Q: The target is a UPF0033 domain-containing protein from unclassified Pelagibacteraceae.

Target sequence: MKKKEIKHLDTKGYECPIPVLKTKKYIKNLEKNSIIHIESDDKLSEYDFKNFCNENNYNLLSVNKINNIIHIKIKI

Starting antibody Fv: VH: EVQLVQSGAEVKKPGASVKVSCKASGYTYTTYMTHWVRQAPGQGLEWIGGISPHVGIPVYRRKFQGRVTMTADTSTSTVYMELSSLRSEDTAVYYCARSINRRSLGVWGQGTLVTVSS VL: DVQVTQSPSSLSASVGDRVTITCRSSQSLSLFGGHFITSWYLHKPGKAPQLLIYEEKNRASGVPDRFSGSGSGTDFTLTISSLQPEDFATYYCMQRGVQTITFGQGTKVEIK

The two are predicted to dock like this:
Amino acid sequence: MKKKEIKHLDTKGYECPIPVLKTKKYIKNLEKNSIIHIESDDKLSEYDFKNFCNENNYNLLSVNKINNIIHIKIKI
Amino acid sequence: EVQLVQSGAEVKKPGASVKVSCKASGYTYTTYMTHWVRQAPGQGLEWIGGISPHVGIPVYRRKFQGRVTMTADTSTSTVYMELSSLRSEDTAVYYCARSINRRSLGVWGQGTLVTVSS
Amino acid sequence: DVQVTQSPSSLSASVGDRVTITCRSSQSLSLFGGHFITSWYLHKPGKAPQLLIYEEKNRASGVPDRFSGSGSGTDFTLTISSLQPEDFATYYCMQRGVQTITFGQGTKVEIK
């Protein structure tokens, strides 16, 4: 199997739940097992994406907070 | 300054549908959710749902799932709420409100009275 | 859905009185992995609601300093330190989860 490219989605400037809604739209045409790196600056994004992954059985790979930016990686 | 202007009052019979509009002025970028909140006579405020005009995807309160449809027309800066299968208990003032300063409803429309009577 | 209960449902007060309104969530923030953000609104007949307090304790622009908010967990409080004639209204707390919004049932503050 070939290593899949990490897709990037910038959701900075959007309040929750918009980062998750943008992610839902973005992944609609992505292959299963794709890895998406989302950036958000809403403090609640960590919890919104935890719920999103749990509801859809996606893997929440990481959550890193750097300079008030939340970096979320998920595997669908 | 952001202002929200709603469509005028409506009178409907039970079983009909109503579509209320909410036009934003003074601000065309849509990084915030637009929410709908109603108040029936003698009752408190009740959240119905919200929509991201940019993404076009709504979130509905479970109670209204299946009866409510929210849409957005970004070319006119307008959000719509349609409520179907109307009942007398749907008589209320319907407000649109926009999130400002994240997580609070800082800008409100003037309200739209919807009366459902037989 | 989370239920939000305000106390009292109504009260009578005089100009100059200190008024305290409480807002209680039926569920703890920790139980659902979400964080409920509490805000407070003033509502008068024939007018749209007006934001008073956001994120538990921050006054909205133009709101007098006699209004203050506090609380954590499931219990939140709006205090009016010295009631003024324009403060007779119905007050609502709103708790916002990640994707949901719930209003309390309201507290009507009436002139004594």
């Amino acid at each position: 199997m070939k290593k899949k490219e990490i897709k990037h989605l910038d959701t900075k400037g959007y309040e929750c739940p918009i980062p998750v809604l943008k992610t839902k739209k973005y992944i609609k045409n992505l292959e299963k097992n794709s890895i998406i790196h989302i950036e958000s600056d809403d403090k609640l994004s960590e919890y919104d994406f935890k719920n999103f992954c749990n509801e859809n059985n996606y893997n929440l790979l990481s959550v890193n907070k750097i300079n008030n930016i939340i970096h979320i990686k998920i595997k669908i | 300054e952001v202002q929200l202007v709603q469509s005028g009052a409506e009178v409907k019979k039970p079983g009909a549908s109503v579509k209320v509009s909410c036009k934003a002025s003074g601000y065309t970028y849509t990084t915030y959710m637009t929410h709908w909140v109603r108040q029936a006579p003698g009752q408190g405020l009740e959240w119905i749902g919200g929509i991201s005009p940019h993404v076009g995807i709504p979130v509905y309160r479970r109670k209204f799932q299946g009866r409510v449809t929210m849409t957005a027309d970004t070319s006119t800066s307008t959000v719509y709420m349609e409520l179907s299968s109307l009942r007398s208990e749907d008589t209320a003032v319907y407000y649109c409100a926009r999130s400002i300063n994240r997580r609070s409803l800082g800008v409100w429309g003037q309200g739209t009275l919807v009366t459902v009577s037989s | 859905d989370v239920q939000v209960t305000q106390s009292p449902s109504s009260l009578s007060a005089s100009v100059g009185d200190r008024v305290t309104i409480t807002c209680r969530s039926s569920q703890s923030l920790s139980l659902f992995g979400g964080h409920f953000i509490t805000s407070w609104y003033l509502h008068k007949p024939g007018k749209a609601p007006q934001l008073l307090i956001y994120e538990e304790k921050n006054r909205a622009s133009g709101v007098p300093d006699r209004f203050s908010g506090s609380g954590s967990g499931t219990d939140f409080t709006l205090t009016i330190s010295s009631l003024q004639p324009e403060d007779f209204a119905t007050y609502y707390c709103m708790q916002r989860g990640v994707q949901t919004i719930t209003f309390g049932q309201g507290t009507k503050v009436e002139i004594k």

A: All structures and binding changes here are computed predictions, unconfirmed by measurement.

Q: Take H:N101L, with each chain numbered sequentially, H: and L: marking the antibody's heavy and light chains, and target residues unprefixed. This CDR-H3 asparagine has no stable target contact. The swap would impair recognition. True?

A: Not true; predicted recognition stays steady, and the starting design remains the template, our best so far. The leucine only grazes E15, probably burying too little surface to help, and L:H35 loses contact with Y47.

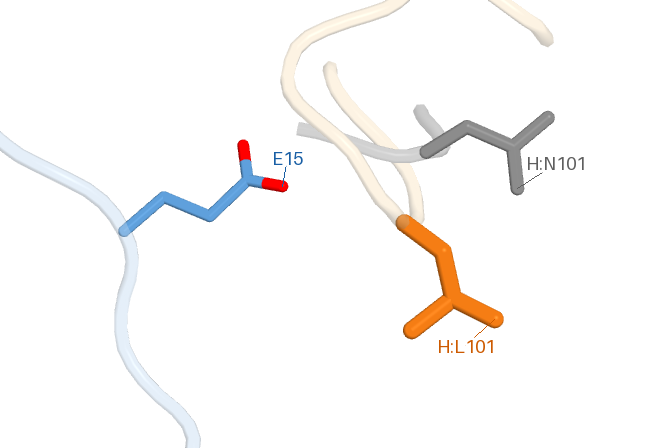
H:N101L near E15, with the old side chain gray, the new one orange and the target blue. Each close-up shows one of several predicted models, with close polar atoms joined by dashes; the text follows the consensus of the predictions, so the two can differ.

Q: In CDR-H2, H:S52 rests against I18. Would one anticipate H:S52E binding less well than the template?

A: No, comparable binding is predicted, so the template stays. Glutamate still meets I18, while H:H54 gains a backbone hydrogen bond with K25 and H:I57 reaches K24. The flexible side chain may keep its charge clear of the nonpolar I18.

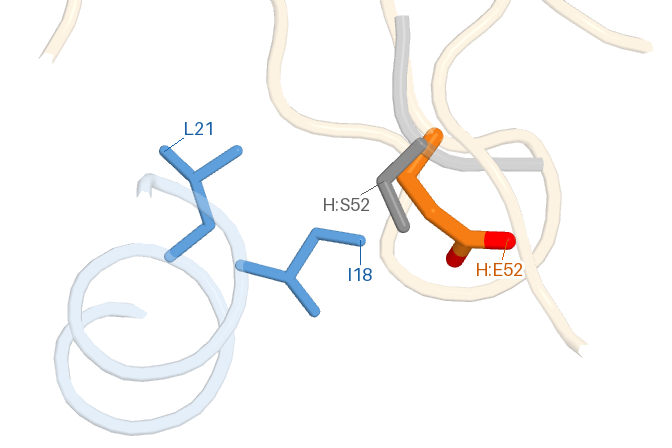
H:S52E with target residues I18 and L21.

Q: H:Y29, in CDR-H1, makes no consistent contact with the target. Tighter or looser binding after H:Y29M?

A: Neither, really, in the prediction, and the swap is not kept. Methionine does not engage the target either, which probably explains the indifference.

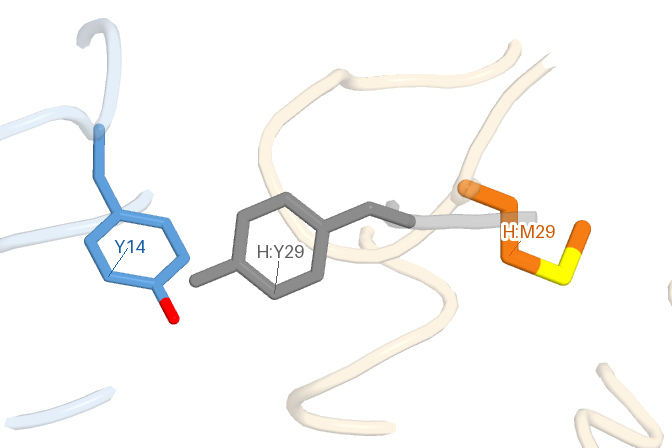
H:Y29M with target residue Y14.

Q: In the same loop, H:M33 lies against P17 and I18 and has a backbone hydrogen bond with E15. H:M33V would impair recognition. True?

A: True, predicted recognition is severely impaired, so methionine stays. No reliable bound arrangement emerges to explain why. Perhaps short, branched valine cannot fill the space that methionine reaches.

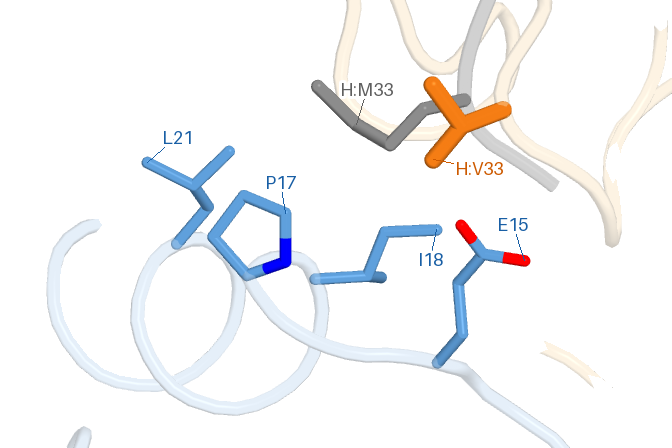
H:M33V with target residues E15, P17, I18 and L21.

Q: H:R102, in CDR-H3, touches E15 and forms a salt bridge with D41. Is weaker binding predicted for H:R102H?

A: No, similar binding is expected, and the template is unchanged. Histidine holds no lasting target contact, which suggests that the salt bridge contributes little, as is common when water competes for the charges.

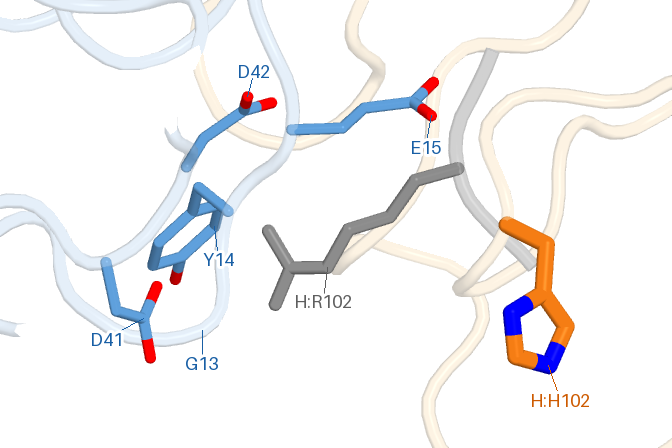
H:R102H with target residues including E15, D41 and D42.

Q: Back to H:S52, beside I18. Tighter or looser after H:S52Y?

A: Much looser, by prediction, so serine stays. The variant cannot be placed on the target with confidence, but a rigid aromatic ring plausibly crowds a spot where glutamate can bend away.

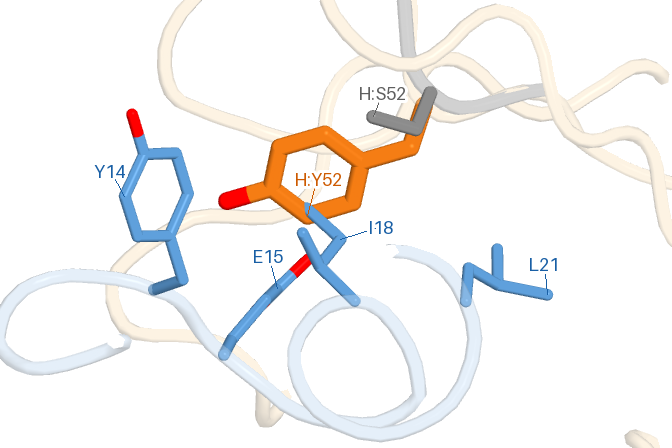
H:S52Y laid onto the earlier design's pose, with target residues Y14, E15, I18 and L21.

Q: L:V98, in CDR-L3, sits against Y47 and D48. L:V98A would impair recognition. True?

A: Not true; recognition is predicted to improve, and this design becomes the template. Alanine keeps the D48 contact and gives up Y47. The contacts alone do not explain the gain, though a smaller side chain may let the loop settle more comfortably against that helix.

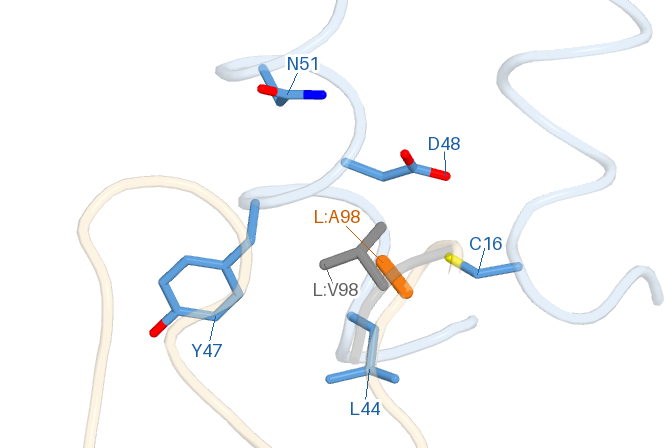
L:V98A with target residues including C16, Y47 and D48.

Q: H:I57, in CDR-H2, leans on L21. Would one anticipate poorer binding with H:I57L?

A: No; better binding is predicted, and the swap joins L:V98A in the template. Leucine touches the same L21. Moving the branch one carbon farther from the backbone probably gives a better hydrophobic fit.

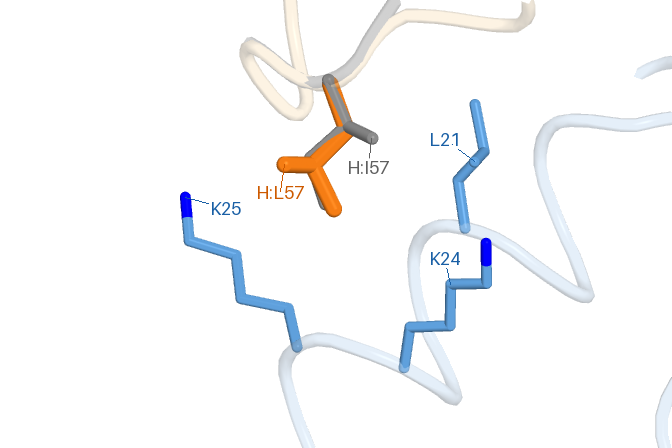
H:I57L with target residues L21, K24 and K25.

Q: H:H54, in CDR-H2, lies against Y14 and hydrogen-bonds to it and to K22. L:F32, in CDR-L1, skims Y47, and L:R96, in CDR-L3, hydrogen-bonds to the C16 backbone. Tighter or looser after H:H54E/L:F32G/L:R96Q?

A: Tighter, as modelled, and all three swaps enter the template. H:E54 preserves the Y14 interactions and forms a salt bridge with K22. L:G32 still skims Y47, while L:Q96 loses the hydrogen bond and only brushes C16 and L44. Elsewhere, L:H35 gains contact with Y47 and L:A98 with C16, while E15 loses its packing with H:M33 and H:R102 and its hydrogen bond with H:S99. Pairing an acid with K22 is a plausible benefit, but no swap is tested alone, so none can take the credit.

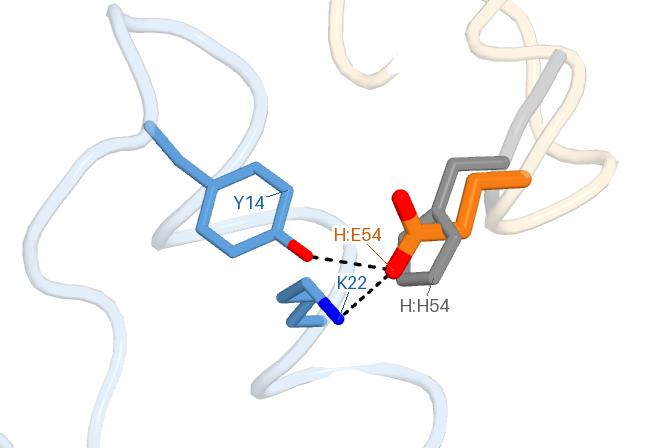
H:H54E with target residues Y14 and K22.

Q: Now H:M33 covers P17, I18 and L21, L:H35 in CDR-L1 meets Y47, and L:Q99 in CDR-L3 touches and hydrogen-bonds to D48. H:M33I/L:H35Y/L:Q99A would impair recognition. True?

A: True, computed recognition falls sharply, and the template stands. H:I33 keeps P17 and I18 and adds a backbone hydrogen bond with E15, but misses L21. L:Y35 reaches both L44 and Y47, whereas L:A99 only grazes P17 and D48, and L:A98 trades C16 for Y47. Losing methionine's reach, the D48 hydrogen bond or both could be responsible, and the tyrosine's effect cannot be separated out.

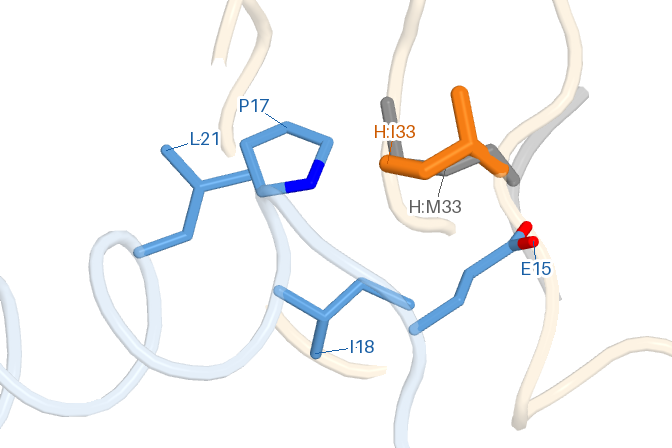
H:M33I with target residues E15, P17, I18 and L21.

Q: H:L57 rests on L21. Would one anticipate H:L57R binding less well than the template?

A: Yes, weaker binding is predicted, so leucine stays. Arginine still meets L21, and CDR-H3 gains contacts with G13 and E15, but H:V55 loses its packing and backbone hydrogen bond with K25. A positive charge is probably unwelcome on a hydrophobic spot near K24 and K25.

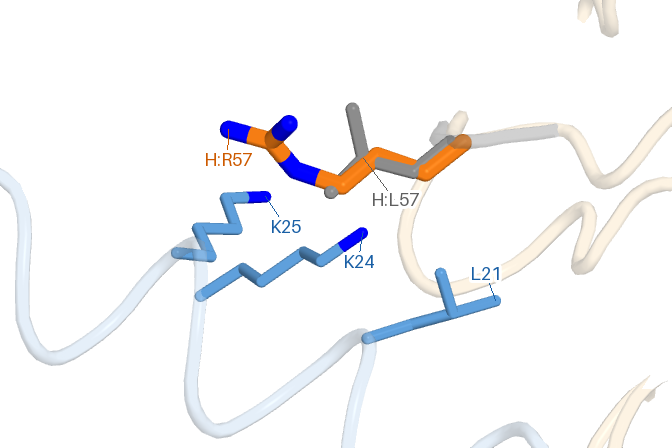
H:L57R with target residues L21, K24 and K25.

Q: Its neighbour H:P58 hardly reaches L21. Tighter or looser after H:P58L?

A: Far looser, the prediction says, and proline is retained. Leucine finds no stable partner, and the binder shifts on the target. H:V55 picks up Y14, H:L57 meets K22 and L:Q99 meets V20, but H:E54 loses its hold on both Y14 and K22. Proline restricts the backbone, so it likely serves to shape CDR-H2 for its neighbours.

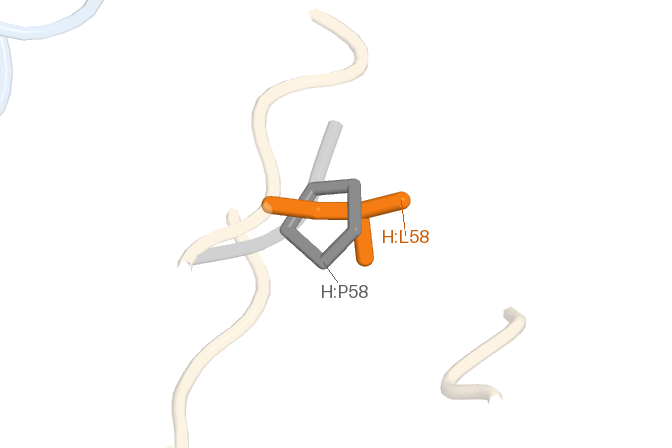
H:P58L with the old binder laid onto the new pose and no target residue close enough to draw.

Q: H:M33 spans P17, I18 and L21, L:I37 in CDR-L1 brushes K43, and L:A98 contacts C16 and D48. H:M33L/L:I37Q/L:A98H would impair recognition. True?

A: True, modelled recognition is impaired, and none of these swaps is kept. H:L33 holds P17 and I18 but not L21, and L:Q37 still only brushes K43. L:H98 meets L44, D48 and N51 and hydrogen-bonds to D48, while L:Q99 loses its packing there. H:R102 also gains contacts with E15, D41 and D42. Added contacts need not mean a better fit: losing L21 or crowding CDR-L3 may outweigh them, though the combination leaves the cause open.

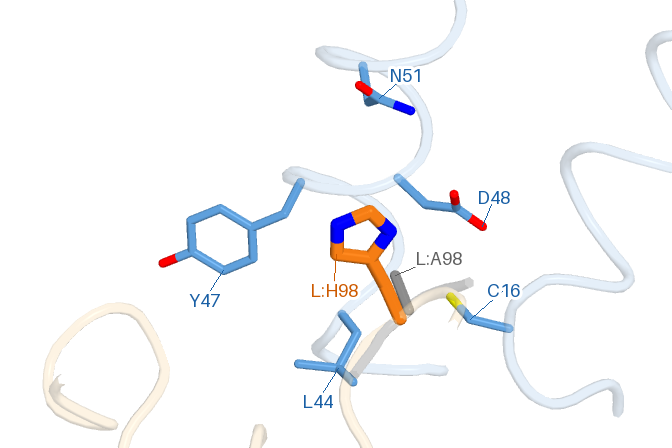
L:A98H with target residues C16, L44, Y47, D48 and N51.

Q: Suppose only that methionine on P17, I18 and L21 changes. Is H:M33Q expected to weaken binding?

A: Yes, much weaker binding is expected, so the template holds. Glutamine touches P17 and I18 and makes a backbone hydrogen bond with E15, but it too misses L21. H:S99 regains its bond to E15, and L:A98 loses C16. Since glutamine is unbranched and similar in length, the patch seems to need methionine's nonpolar character as well as its shape.

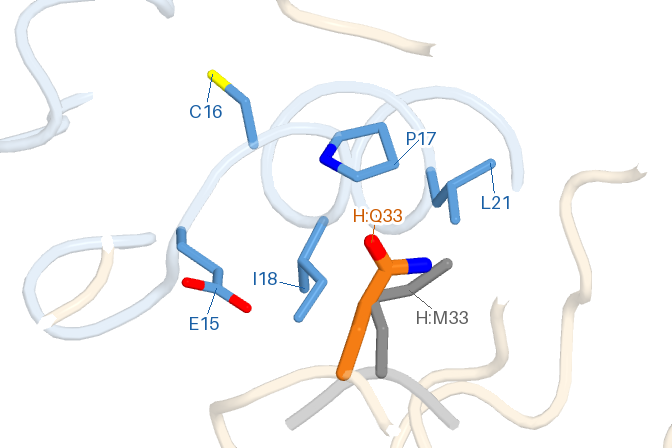
H:M33Q with target residues E15, C16, P17, I18 and L21.

Q: H:S52 still sits against I18. Tighter or looser after H:S52T?

A: Far looser in the prediction, so serine remains. Threonine keeps I18, and H:S99 bonds to E15, but H:M33 loses L21 and H:V55 loses its packing against K25. Size alone is an unlikely cause, given that glutamate is tolerated in the starting design. A branch right beside the backbone may push neighbouring residues out of place.

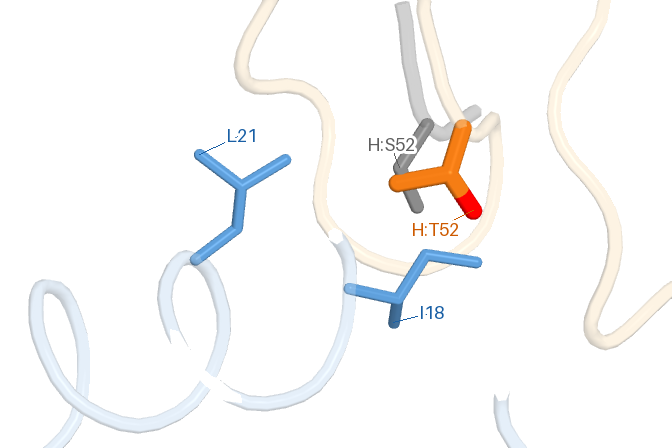
H:S52T with target residues I18 and L21.

Q: H:V59, in CDR-H2, touches P17 and L21. H:V59L would impair recognition. True?

A: True, predicted recognition declines, and valine stays. Leucine retains P17 but loses L21, and L:A98 loses C16. The compact valine probably fits between P17 and L21 better than a longer side chain does.

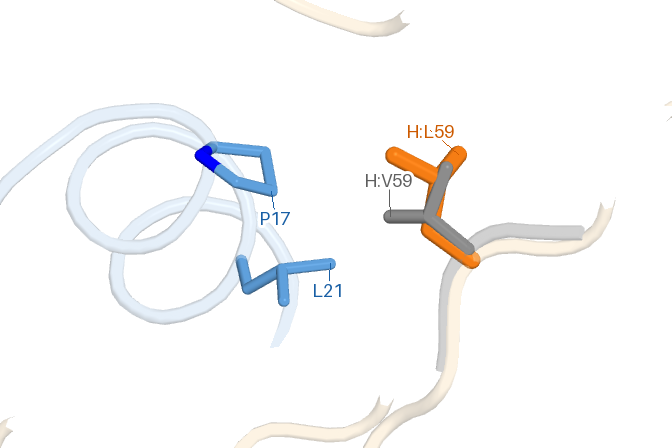
H:V59L with target residues P17 and L21.

Q: Which design is best overall?

A: The template carrying H:H54E/H:I57L/L:F32G/L:R96Q/L:V98A. It is predicted to bind far better than the start, and its interface is modelled with confidence.

Its sequence: VH: EVQLVQSGAEVKKPGASVKVSCKASGYTYTTYMTHWVRQAPGQGLEWIGGISPEVGLPVYRRKFQGRVTMTADTSTSTVYMELSSLRSEDTAVYYCARSINRRSLGVWGQGTLVTVSS VL: DVQVTQSPSSLSASVGDRVTITCRSSQSLSLGGGHFITSWYLHKPGKAPQLLIYEEKNRASGVPDRFSGSGSGTDFTLTISSLQPEDFATYYCMQQGAQTITFGQGTKVEIK

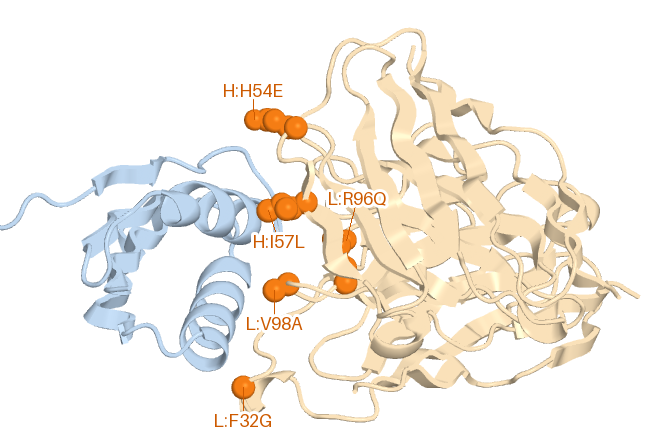
The whole final complex, with the target pale blue, the binder pale orange and side chains that differ from the start as orange spheres.

Q: What does this target want from a binder?

A: The predictions favor closely fitted nonpolar cover for P17, I18 and L21: methionine at H:33, leucine at H:57 and valine at H:59, with the unvaried H:V55 alongside. Serine at H:52 and proline at H:58 appear to keep that arrangement in place.

Around this patch, the favored design pairs H:E54 with Y14 and K22, H:R103 with D42 and L:Q99 with D48, and rests L:H35 on Y47, although none of these is tested alone. Beside D48, the predictions prefer a small alanine at L:98.

They disfavor branched or polar replacements at H:33, threonine or tyrosine at H:52, arginine at H:57 near the target's lysines, a longer side chain at H:59 and loss of the proline. Around L21, even conservative swaps change predicted binding, so shape deserves as much care as hydrophobicity.